Target, a BadM/Rrf2 family transcriptional regulator from Bacillota: MRFSTKGRYGLRAMIDLAVYSNGEHVTLASIAERQGISTNYLEQVFSTLRKSGLVKSAKGAQGGYMLSEVPSDIKVGRILRALEGPLSVTDEDDEEVSENESSIRKCIRINVWEKMNKSLNELVDSITLEDLAEDYRKRNGIDSTMYYI

Starting minibinder: GFYAYIDLDEFASEENQKQLFDLFDQYEDQLFGFLPAQDYIFYLMGNEGMSDEEKDDFIDSLTQFLRENPDATEEELLSFLKDFARENGLESYQ

Predicted starting complex, target first:
């Protein structure tokens, strides 16, 4: 499985938002500067995240974003599925299962791919945004102040 | 400076947006090193003077440029983007 730039950079942006929100909105410009990502690219990513209910925007273009929930209530799998859609270990759509699927392909699909997909989704749903924010703070020596309301 | 954020949901079809994100994903190494060029790409994709078909043609042309010029500098990429804008009668973006 390969995560797209939207998924990878979106996850980075969500971690940045969790780390640098001190009860205030964080501007896209500041996230863009810290992460080395275009502000326009991030606007598209955050539009998707906002429609998914993961973030809320402030009024006007000078506002910014904040998390809709505390980071400990936000599972990484929810972020990734908002950005990537359903998570699958194969590069092909699950809809490629045809009524003429060979018995060996079906055997592999049921016993390998579907089980791996279940494990992948369980794994990302066991990690919270707070887990990632805390690890990032520790690695970077960032002061552990209140970062949620 | 003055920032104008472009929301592609207002200006580009779902198909154009998907094609653009797929392009950024495919050419990550070239595009994510060139922030001004990315801004220009979004300027063109958010341009009301371009139809969905013209945006599809832009993506095709940009894809061809990136494939044929894997070592292009940001100046060369920006020159391509500005030439495309001029050829389609669009205002220059700074």
């Amino acid at each position: 499985m390969r995560f797209s730039t939207k998924g990878r950079y979106g996850l980075r942006a969500m971690i940045d938002l969790a780390v640098y929100s001190n009860g205030e909105h964080v501007t896209l410009a500041s996230i863009a500067e810290r992460q080395g990502i275009s502000t326009n690219y991030l606007e598209q990513v955050f539009s998707t995240l906002r429609k998914s209910g993961l973030v809320k925007s402030a009024k006007g273009a000078q506002g910014g974003y904040m998390l809709s929930e505390v980071p400990s209530d936000i599972k990484v799998g929810r972020i990734l599925r908002a950005l990537e859609g359903p998570l699958s270990v194969t590069d092909e759509d699950d809809e490629e299962v045809s009524e003429n699927e060979s018995s060996i392909r079906k055997c592999i699909r049921i016993n390998v791919w579907e089980k791996m997909n279940k494990s992948l989704n369980e794994l990302v749903d066991s990690i919270t945004l707070e887990d990632l924010a805390e690890d990032y703070r520790k690695r970077n020596g960032i002061d552990s102040t209140m970062y949620y309301i | 400076g003055f920032y104008a954020y472009i929301d592609l949901d207002e200006f580009a079809s779902e198909e154009n947006q998907k094609q653009l994100f797929d392009l950024f994903d495919q050419y990550e190494d070239q595009l994510f090193g060139f922030l001004p060029a990315q801004d220009y790409i979004f300027y063109l994709m958010g341009n009301e003077g371009m139809s969905d078909e013209e945006k599809d043609d832009f993506i095709d042309s940009l894809t061809q440029f990136l494939r044929e010029n894997p070592d292009a500098t940001e100046e060369e990429l920006l020159s391509f983007l500005k030439d495309f804008a001029r050829e389609n009668g669009l205002e220059s973006y700074q």

Nothing here rests on a measurement: the structures and binding outcomes are all predictions.

## Step 1: Ala4His and Asp25Ser

Binder Ala4, in a loop, has no lasting target contact. Asp25, in helix 1, forms salt bridges with target Arg2 and Arg8, touches Ser4 and hydrogen-bonds to the Thr5 backbone. What do histidine and serine do here?

Result: The pair is predicted to be very harmful, and no reliable complex emerges. Losing the aspartate's charge and contacts is the likelier cause, though neither substitution is tested alone.

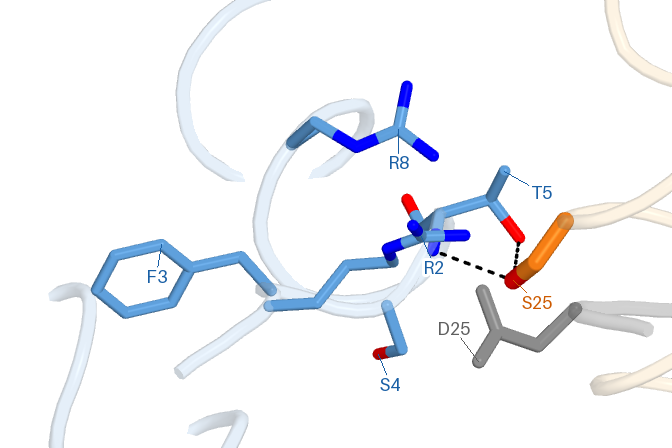
Asp25Ser near target Arg2, Phe3, Ser4, Thr5 and Arg8, with the old side chain gray, the new one orange and target residues blue. Here and below, any dashes link polar atoms that lie close in one sampled model; the text goes by what most predictions agree on, which may be fewer bonds.

## Step 2: Phe32Tyr and Phe42Tyr

Binder Phe32, in helix 1, rests against target Thr5, Tyr9 and Tyr41. Phe42, in helix 2, meets target Asn40, Tyr41 and Gln44. How does a hydroxyl on each ring affect the design?

Result: It ranks far lower than the start, with no dependable placement on the target. Burying polar hydroxyls may be costly at either site or both.

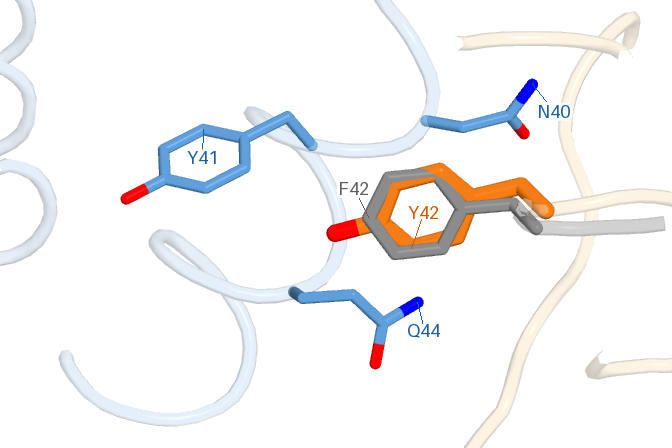
Phe42Tyr beside target Asn40, Tyr41 and Gln44.

## Step 3: Phe32Met and Asp39Asn

Binder Phe32 contacts target Thr5, Tyr9 and Tyr41, while Asp39, in helix 2, hydrogen-bonds to target Ser38 and Asn40. What happens with methionine and asparagine instead?

Result: The pair is predicted to be harmless, but is not kept. Met32 still reaches both tyrosines and Asn39 still bonds to Asn40, suggesting that neither the ring nor the charge is essential.

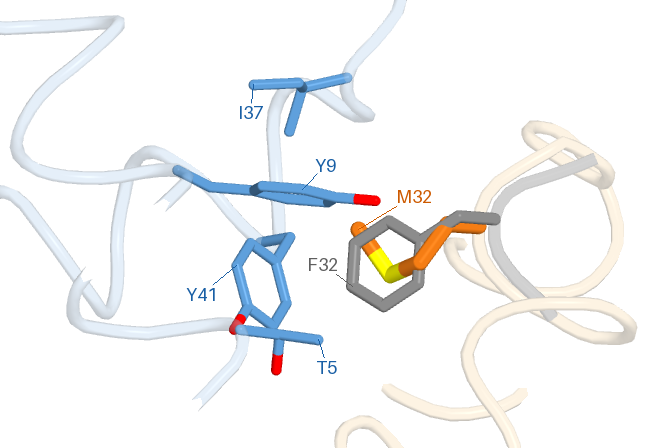
Phe32Met with target Thr5, Tyr9, Ile37 and Tyr41.

## Step 4: Phe21Asn

Binder Phe21, in helix 1, nestles against target Lys6, Tyr41 and Gln44. How does a small amide fare in its place?

Result: Predicted binding is much weaker than for the start, and the bound position is uncertain. Asparagine is probably too short and polar to cover the surface that the ring buries.

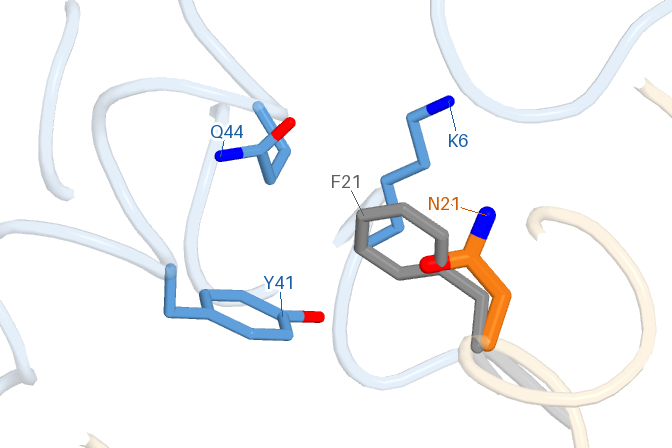
Phe21Asn with target Lys6, Tyr41 and Gln44.

## Step 5: Phe32Met

What if the only change is methionine for binder Phe32, the ring lying against target Thr5, Tyr9 and Tyr41?

Result: The variant ranks level with the start, which remains the working design. Met32 touches both tyrosines, and binder Tyr5 picks up a contact with target Leu28. A flexible nonpolar chain apparently serves as well as the ring.

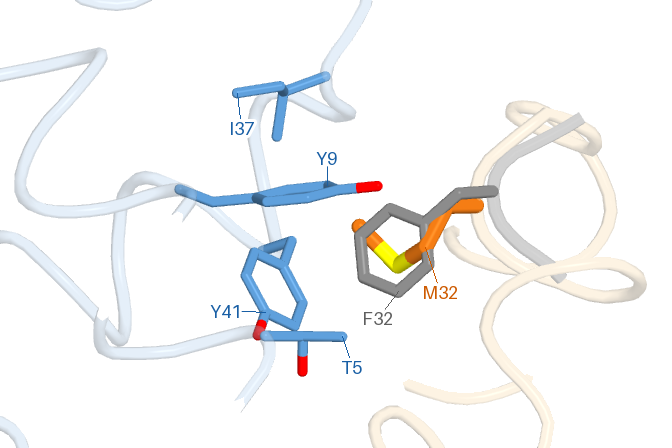
Phe32Met among target Thr5, Tyr9, Ile37 and Tyr41.

## Step 6: Ile6Val and Phe32Met

Binder Ile6, in a loop, hydrogen-bonds through its backbone to target Gln44. What follows if it shrinks to valine while methionine again replaces Phe32 beside target Thr5, Tyr9 and Tyr41?

Result: Predicted binding is about unchanged, and neither substitution is kept. The Val6 backbone bonds to target Asn40 and Gln44, and Met32 retains both tyrosines. Backbone bonds plausibly depend little on one methyl group.

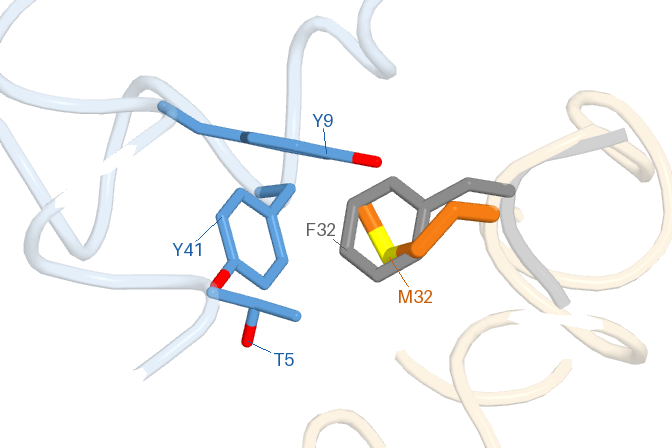
Phe32Met next to target Thr5, Tyr9 and Tyr41.

## Step 7: Asp7Asn

Binder Asp7, in a loop, sits close to target Glu43, which is also negative. What does the matching amide do?

Result: Asp7Asn is predicted to be helpful and enters the working design. Asn7 only grazes target Glu43, Gln44, Ser47 and Arg50, so relief of charge repulsion is the likely benefit. Binder Tyr5 also meets target Leu28, but that contact brings no gain in step 5.

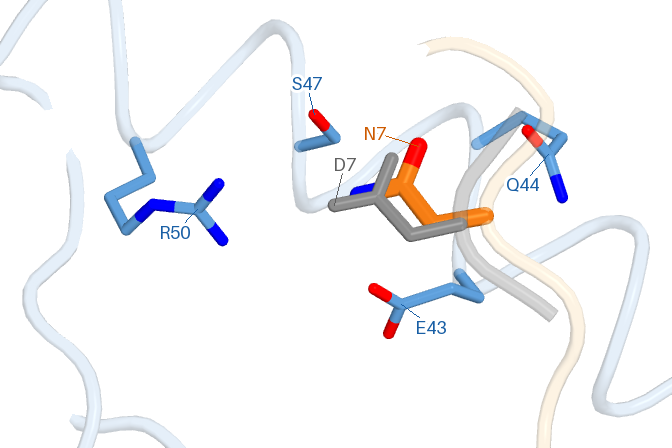
Asp7Asn with target Glu43, Gln44, Ser47 and Arg50.

## Step 8: Asp25Ala and Glu28Asp

In the working design, binder Asp25 hydrogen-bonds to target Arg2 and Thr5 and touches Ser4. Glu28, a turn along helix 1, contacts target Thr5 and Tyr9, hydrogen-bonds to that tyrosine and forms a salt bridge with Arg8. What comes of shortening both?

Result: The variant ranks far lower and yields no trustworthy complex. Alanine cannot make side-chain hydrogen bonds, and aspartate may fall short of Arg8 and Tyr9. Either loss could be responsible.

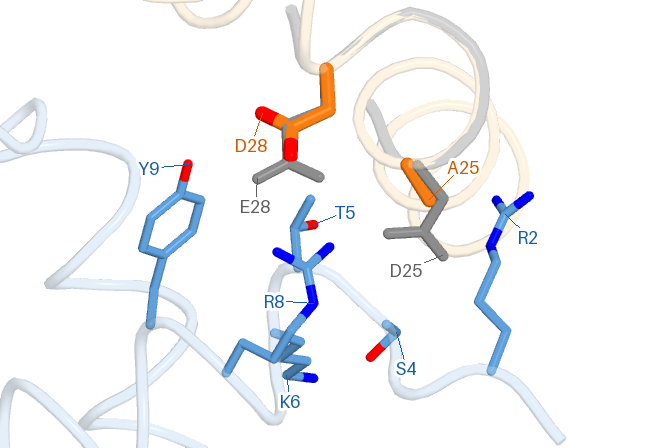
Glu28Asp and Asp25Ala with target Arg2, Ser4, Thr5, Lys6, Arg8 and Tyr9.

## Step 9: Gln38Met and Thr63Ala

Binder Gln38, in helix 2, leans on target Ser38, whereas Thr63, in helix 3, has no consistent target contact. What is the effect of making both nonpolar?

Result: Predicted binding is stronger, and both substitutions join Asp7Asn in the working design. Met38 reaches target Tyr41 as well as Ser38, while Ala63 stays out of contact. Methionine against an aromatic ring is a plausible explanation, although this step alone cannot separate the two changes.

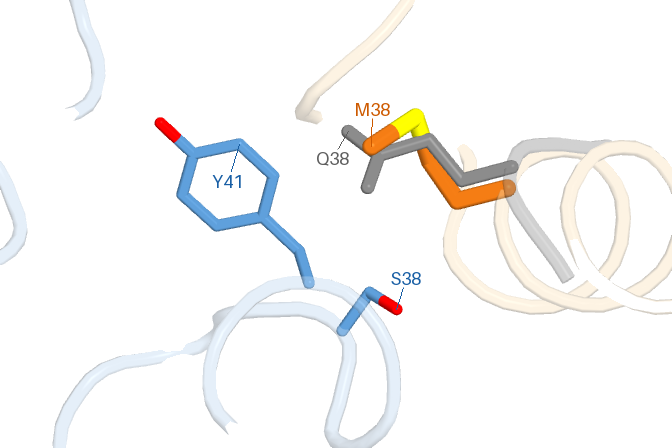
Gln38Met beside target Ser38 and Tyr41.

## Step 10: Asp9Tyr

Binder Asp9, in a loop, forms a salt bridge with target Lys51. How does tyrosine compare?

Result: The substitution is predicted to be harmful and is dropped. Tyr9 finds no stable partner. Binder Phe11 gains target Gln44, but binder Tyr5 loses target Leu28 and Thr39, and the Ile6 backbone loses its bond to target Asn40. The salt bridge may help seat the whole loop.

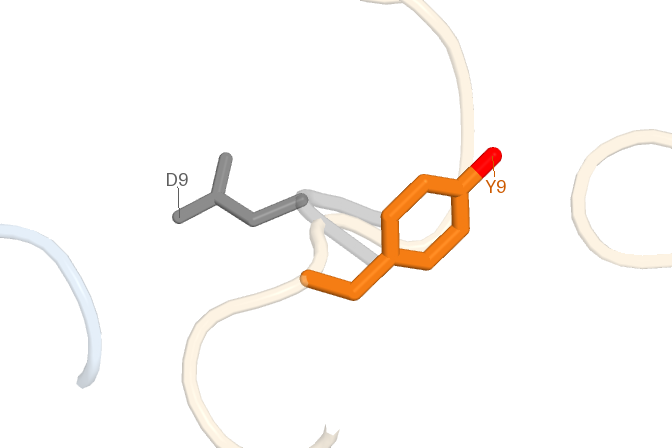
Asp9Tyr, with no target residue near enough to draw.

## Step 11: Tyr3Thr

Binder Tyr3, in a loop, just brushes target Thr39 and Gln62. What does the smaller threonine change?

Result: The ranking is about the same, so Tyr3 stays. Thr3 skims only Gln62. Binder Leu35 loses contact with target Gly36, and binder Asp39 its bond to target Ser38, suggesting that both interactions are minor.

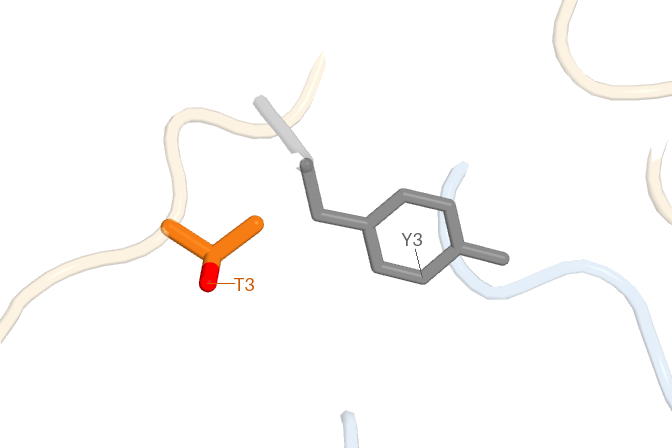
Tyr3Thr, with no target residue within drawing range.

## Step 12: Glu28Ile

Binder Glu28 lies against target Thr5 and Tyr9, pairs with Arg8 and hydrogen-bonds to Tyr9. How does a branched hydrocarbon fare there?

Result: Predicted binding is much weaker, so Glu28 stays. Ile28 still touches Thr5 and Tyr9 but makes neither polar bond, and a new hydrogen bond from binder Asp9 to target Ser47 does not compensate. The carboxylate therefore seems to supply most of this position's value.

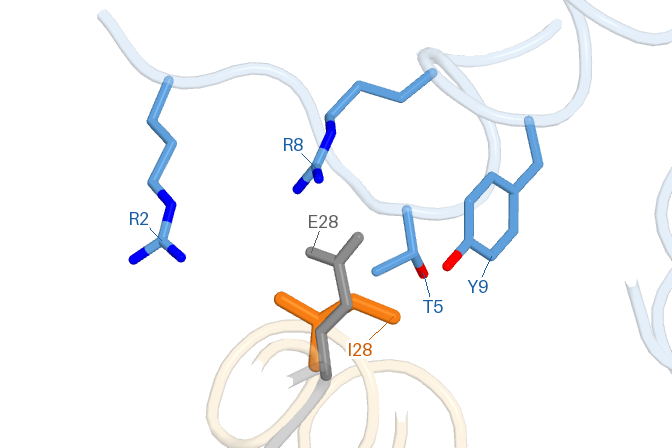
Glu28Ile with target Arg2, Thr5, Arg8 and Tyr9.

## Step 13: Phe32Tyr

Binder Phe32 still sits against target Thr5, Tyr9 and Tyr41. What happens when only this ring gains a hydroxyl?

Result: The variant ranks lower and is set aside. Tyr32 makes only glancing contact with target Tyr9 and Arg12. Binder Phe21, Leu35 and Met38 lose contacts with target Lys6, Ser38 and Tyr41, respectively. Since methionine is tolerated, the hydroxyl's polarity or added length probably unsettles this patch. That may partly explain step 2.

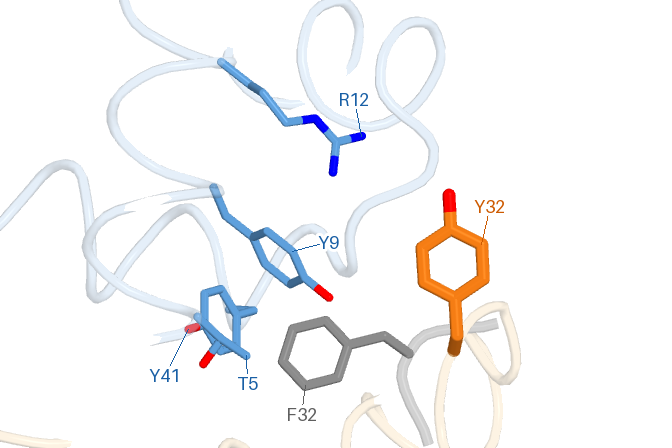
Phe32Tyr with target Thr5, Tyr9, Arg12 and Tyr41.

## Step 14: Tyr3Gly and Ile6Val

Binder Tyr3 lightly touches target Thr39 and Gln62, and the Ile6 backbone now bonds to target Asn40 and Gln44. What does trimming both side chains do?

Result: The pair is predicted to be harmless, but is not adopted. Gly3 has no lasting contact, while Val6 keeps both bonds and also rests on Asn40. The two minor interactions lost in step 11 disappear again. The preserved backbone bonds may be what counts.

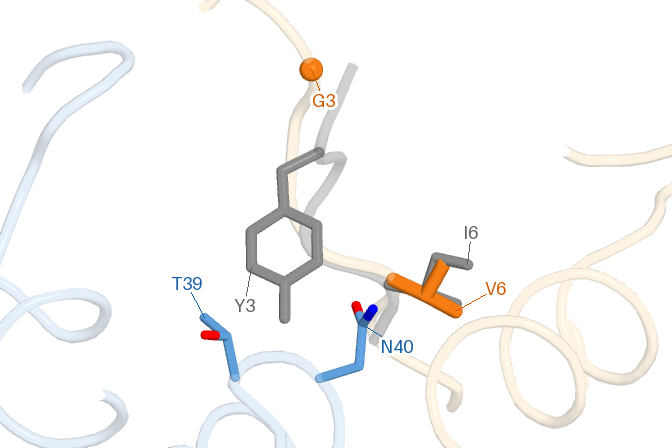
Ile6Val and Tyr3Gly with target Thr39 and Asn40.

## Step 15: Tyr3Gly

What if binder Tyr3, with its faint contacts to target Thr39 and Gln62, becomes glycine on its own?

Result: Predicted binding holds about steady, and the working design stands. Gly3 does not engage the target, and binder Leu35 again loses target Gly36. As with threonine, the ring appears dispensable.

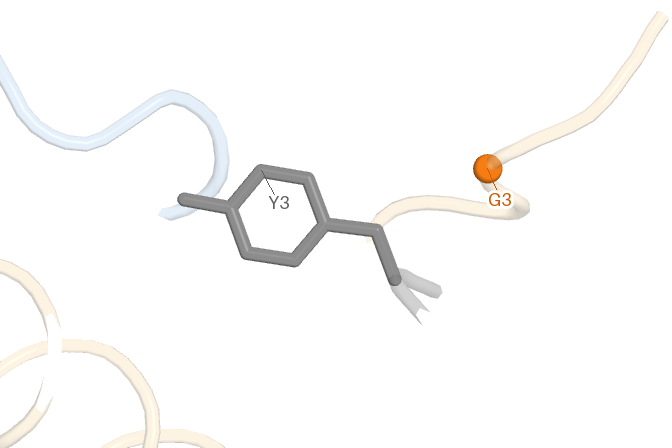
Tyr3Gly, with no target residue close enough to show.

## Step 16: Ala63Thr

Binder Ala63, in helix 3, makes no regular contact with the target. What does restoring the original threonine do?

Result: The variant ranks about equal, so Ala63 stays. Thr63 has no target partner either, though binder Leu35 loses target Gly36. Because this variant keeps Met38 without Ala63, it points to Gln38Met as the source of the gain in step 9.

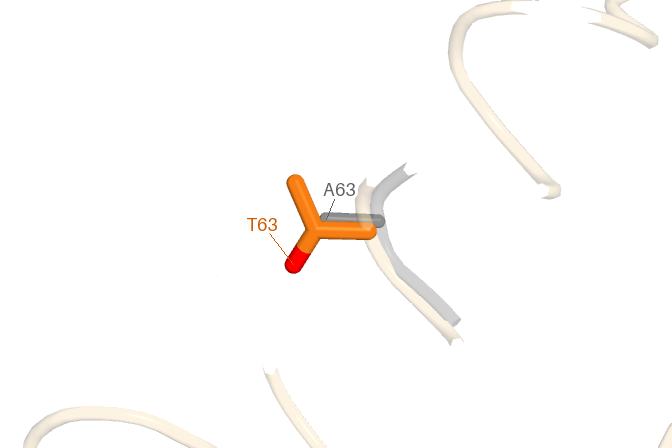
Ala63Thr, with no target residue near enough to appear.

## What the target wants

The best design carries Asp7Asn, Gln38Met and Thr63Ala. It ranks far higher than the start, and its interface is predicted with confidence.

Final sequence: GFYAYINLDEFASEENQKQLFDLFDQYEDQLFGFLPAMDYIFYLMGNEGMSDEEKDDFIDSLAQFLRENPDATEEELLSFLKDFARENGLESYQ

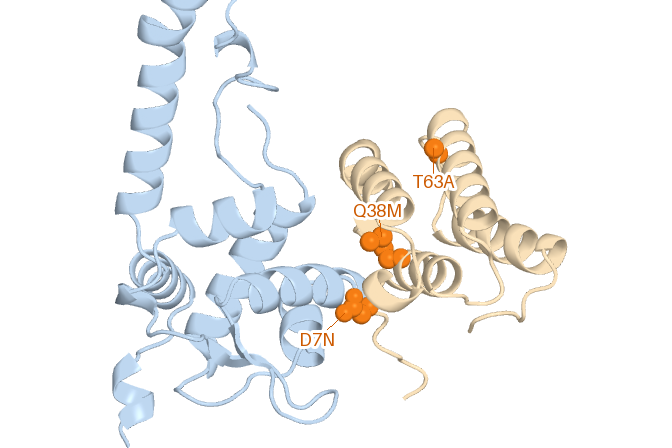
The final complex, with the target pale blue, the binder pale orange and side chains that differ from the start as orange spheres.

The predictions favor a nonpolar cluster around target Tyr41, built from binder Phe21, Phe24, Phe32, Met38 and Phe42. Position 21 does far better with phenylalanine than asparagine, position 32 accepts phenylalanine or methionine but not tyrosine, and position 38 prefers methionine to glutamine. Phe24 is never varied, and Phe42 never alone.

Around that cluster, they favor acidic side chains where the target offers positive charges or hydrogen bonds: binder Glu28 for target Arg8 and Tyr9, binder Asp9 for target Lys51, and probably binder Asp25 for the target's N-terminal residues. Beside target Glu43, position 7 does better with a neutral amide.

The binder's loop also bonds to target Asn40 and Gln44 through the backbone at position 6, where isoleucine or valine serves, and to Gln44 at position 8. Positions 3, 39 and 63 tolerate the substitutions tried. The predictions argue against adding polar groups to the cluster, removing paired acids, or placing a negative charge next to target Glu43.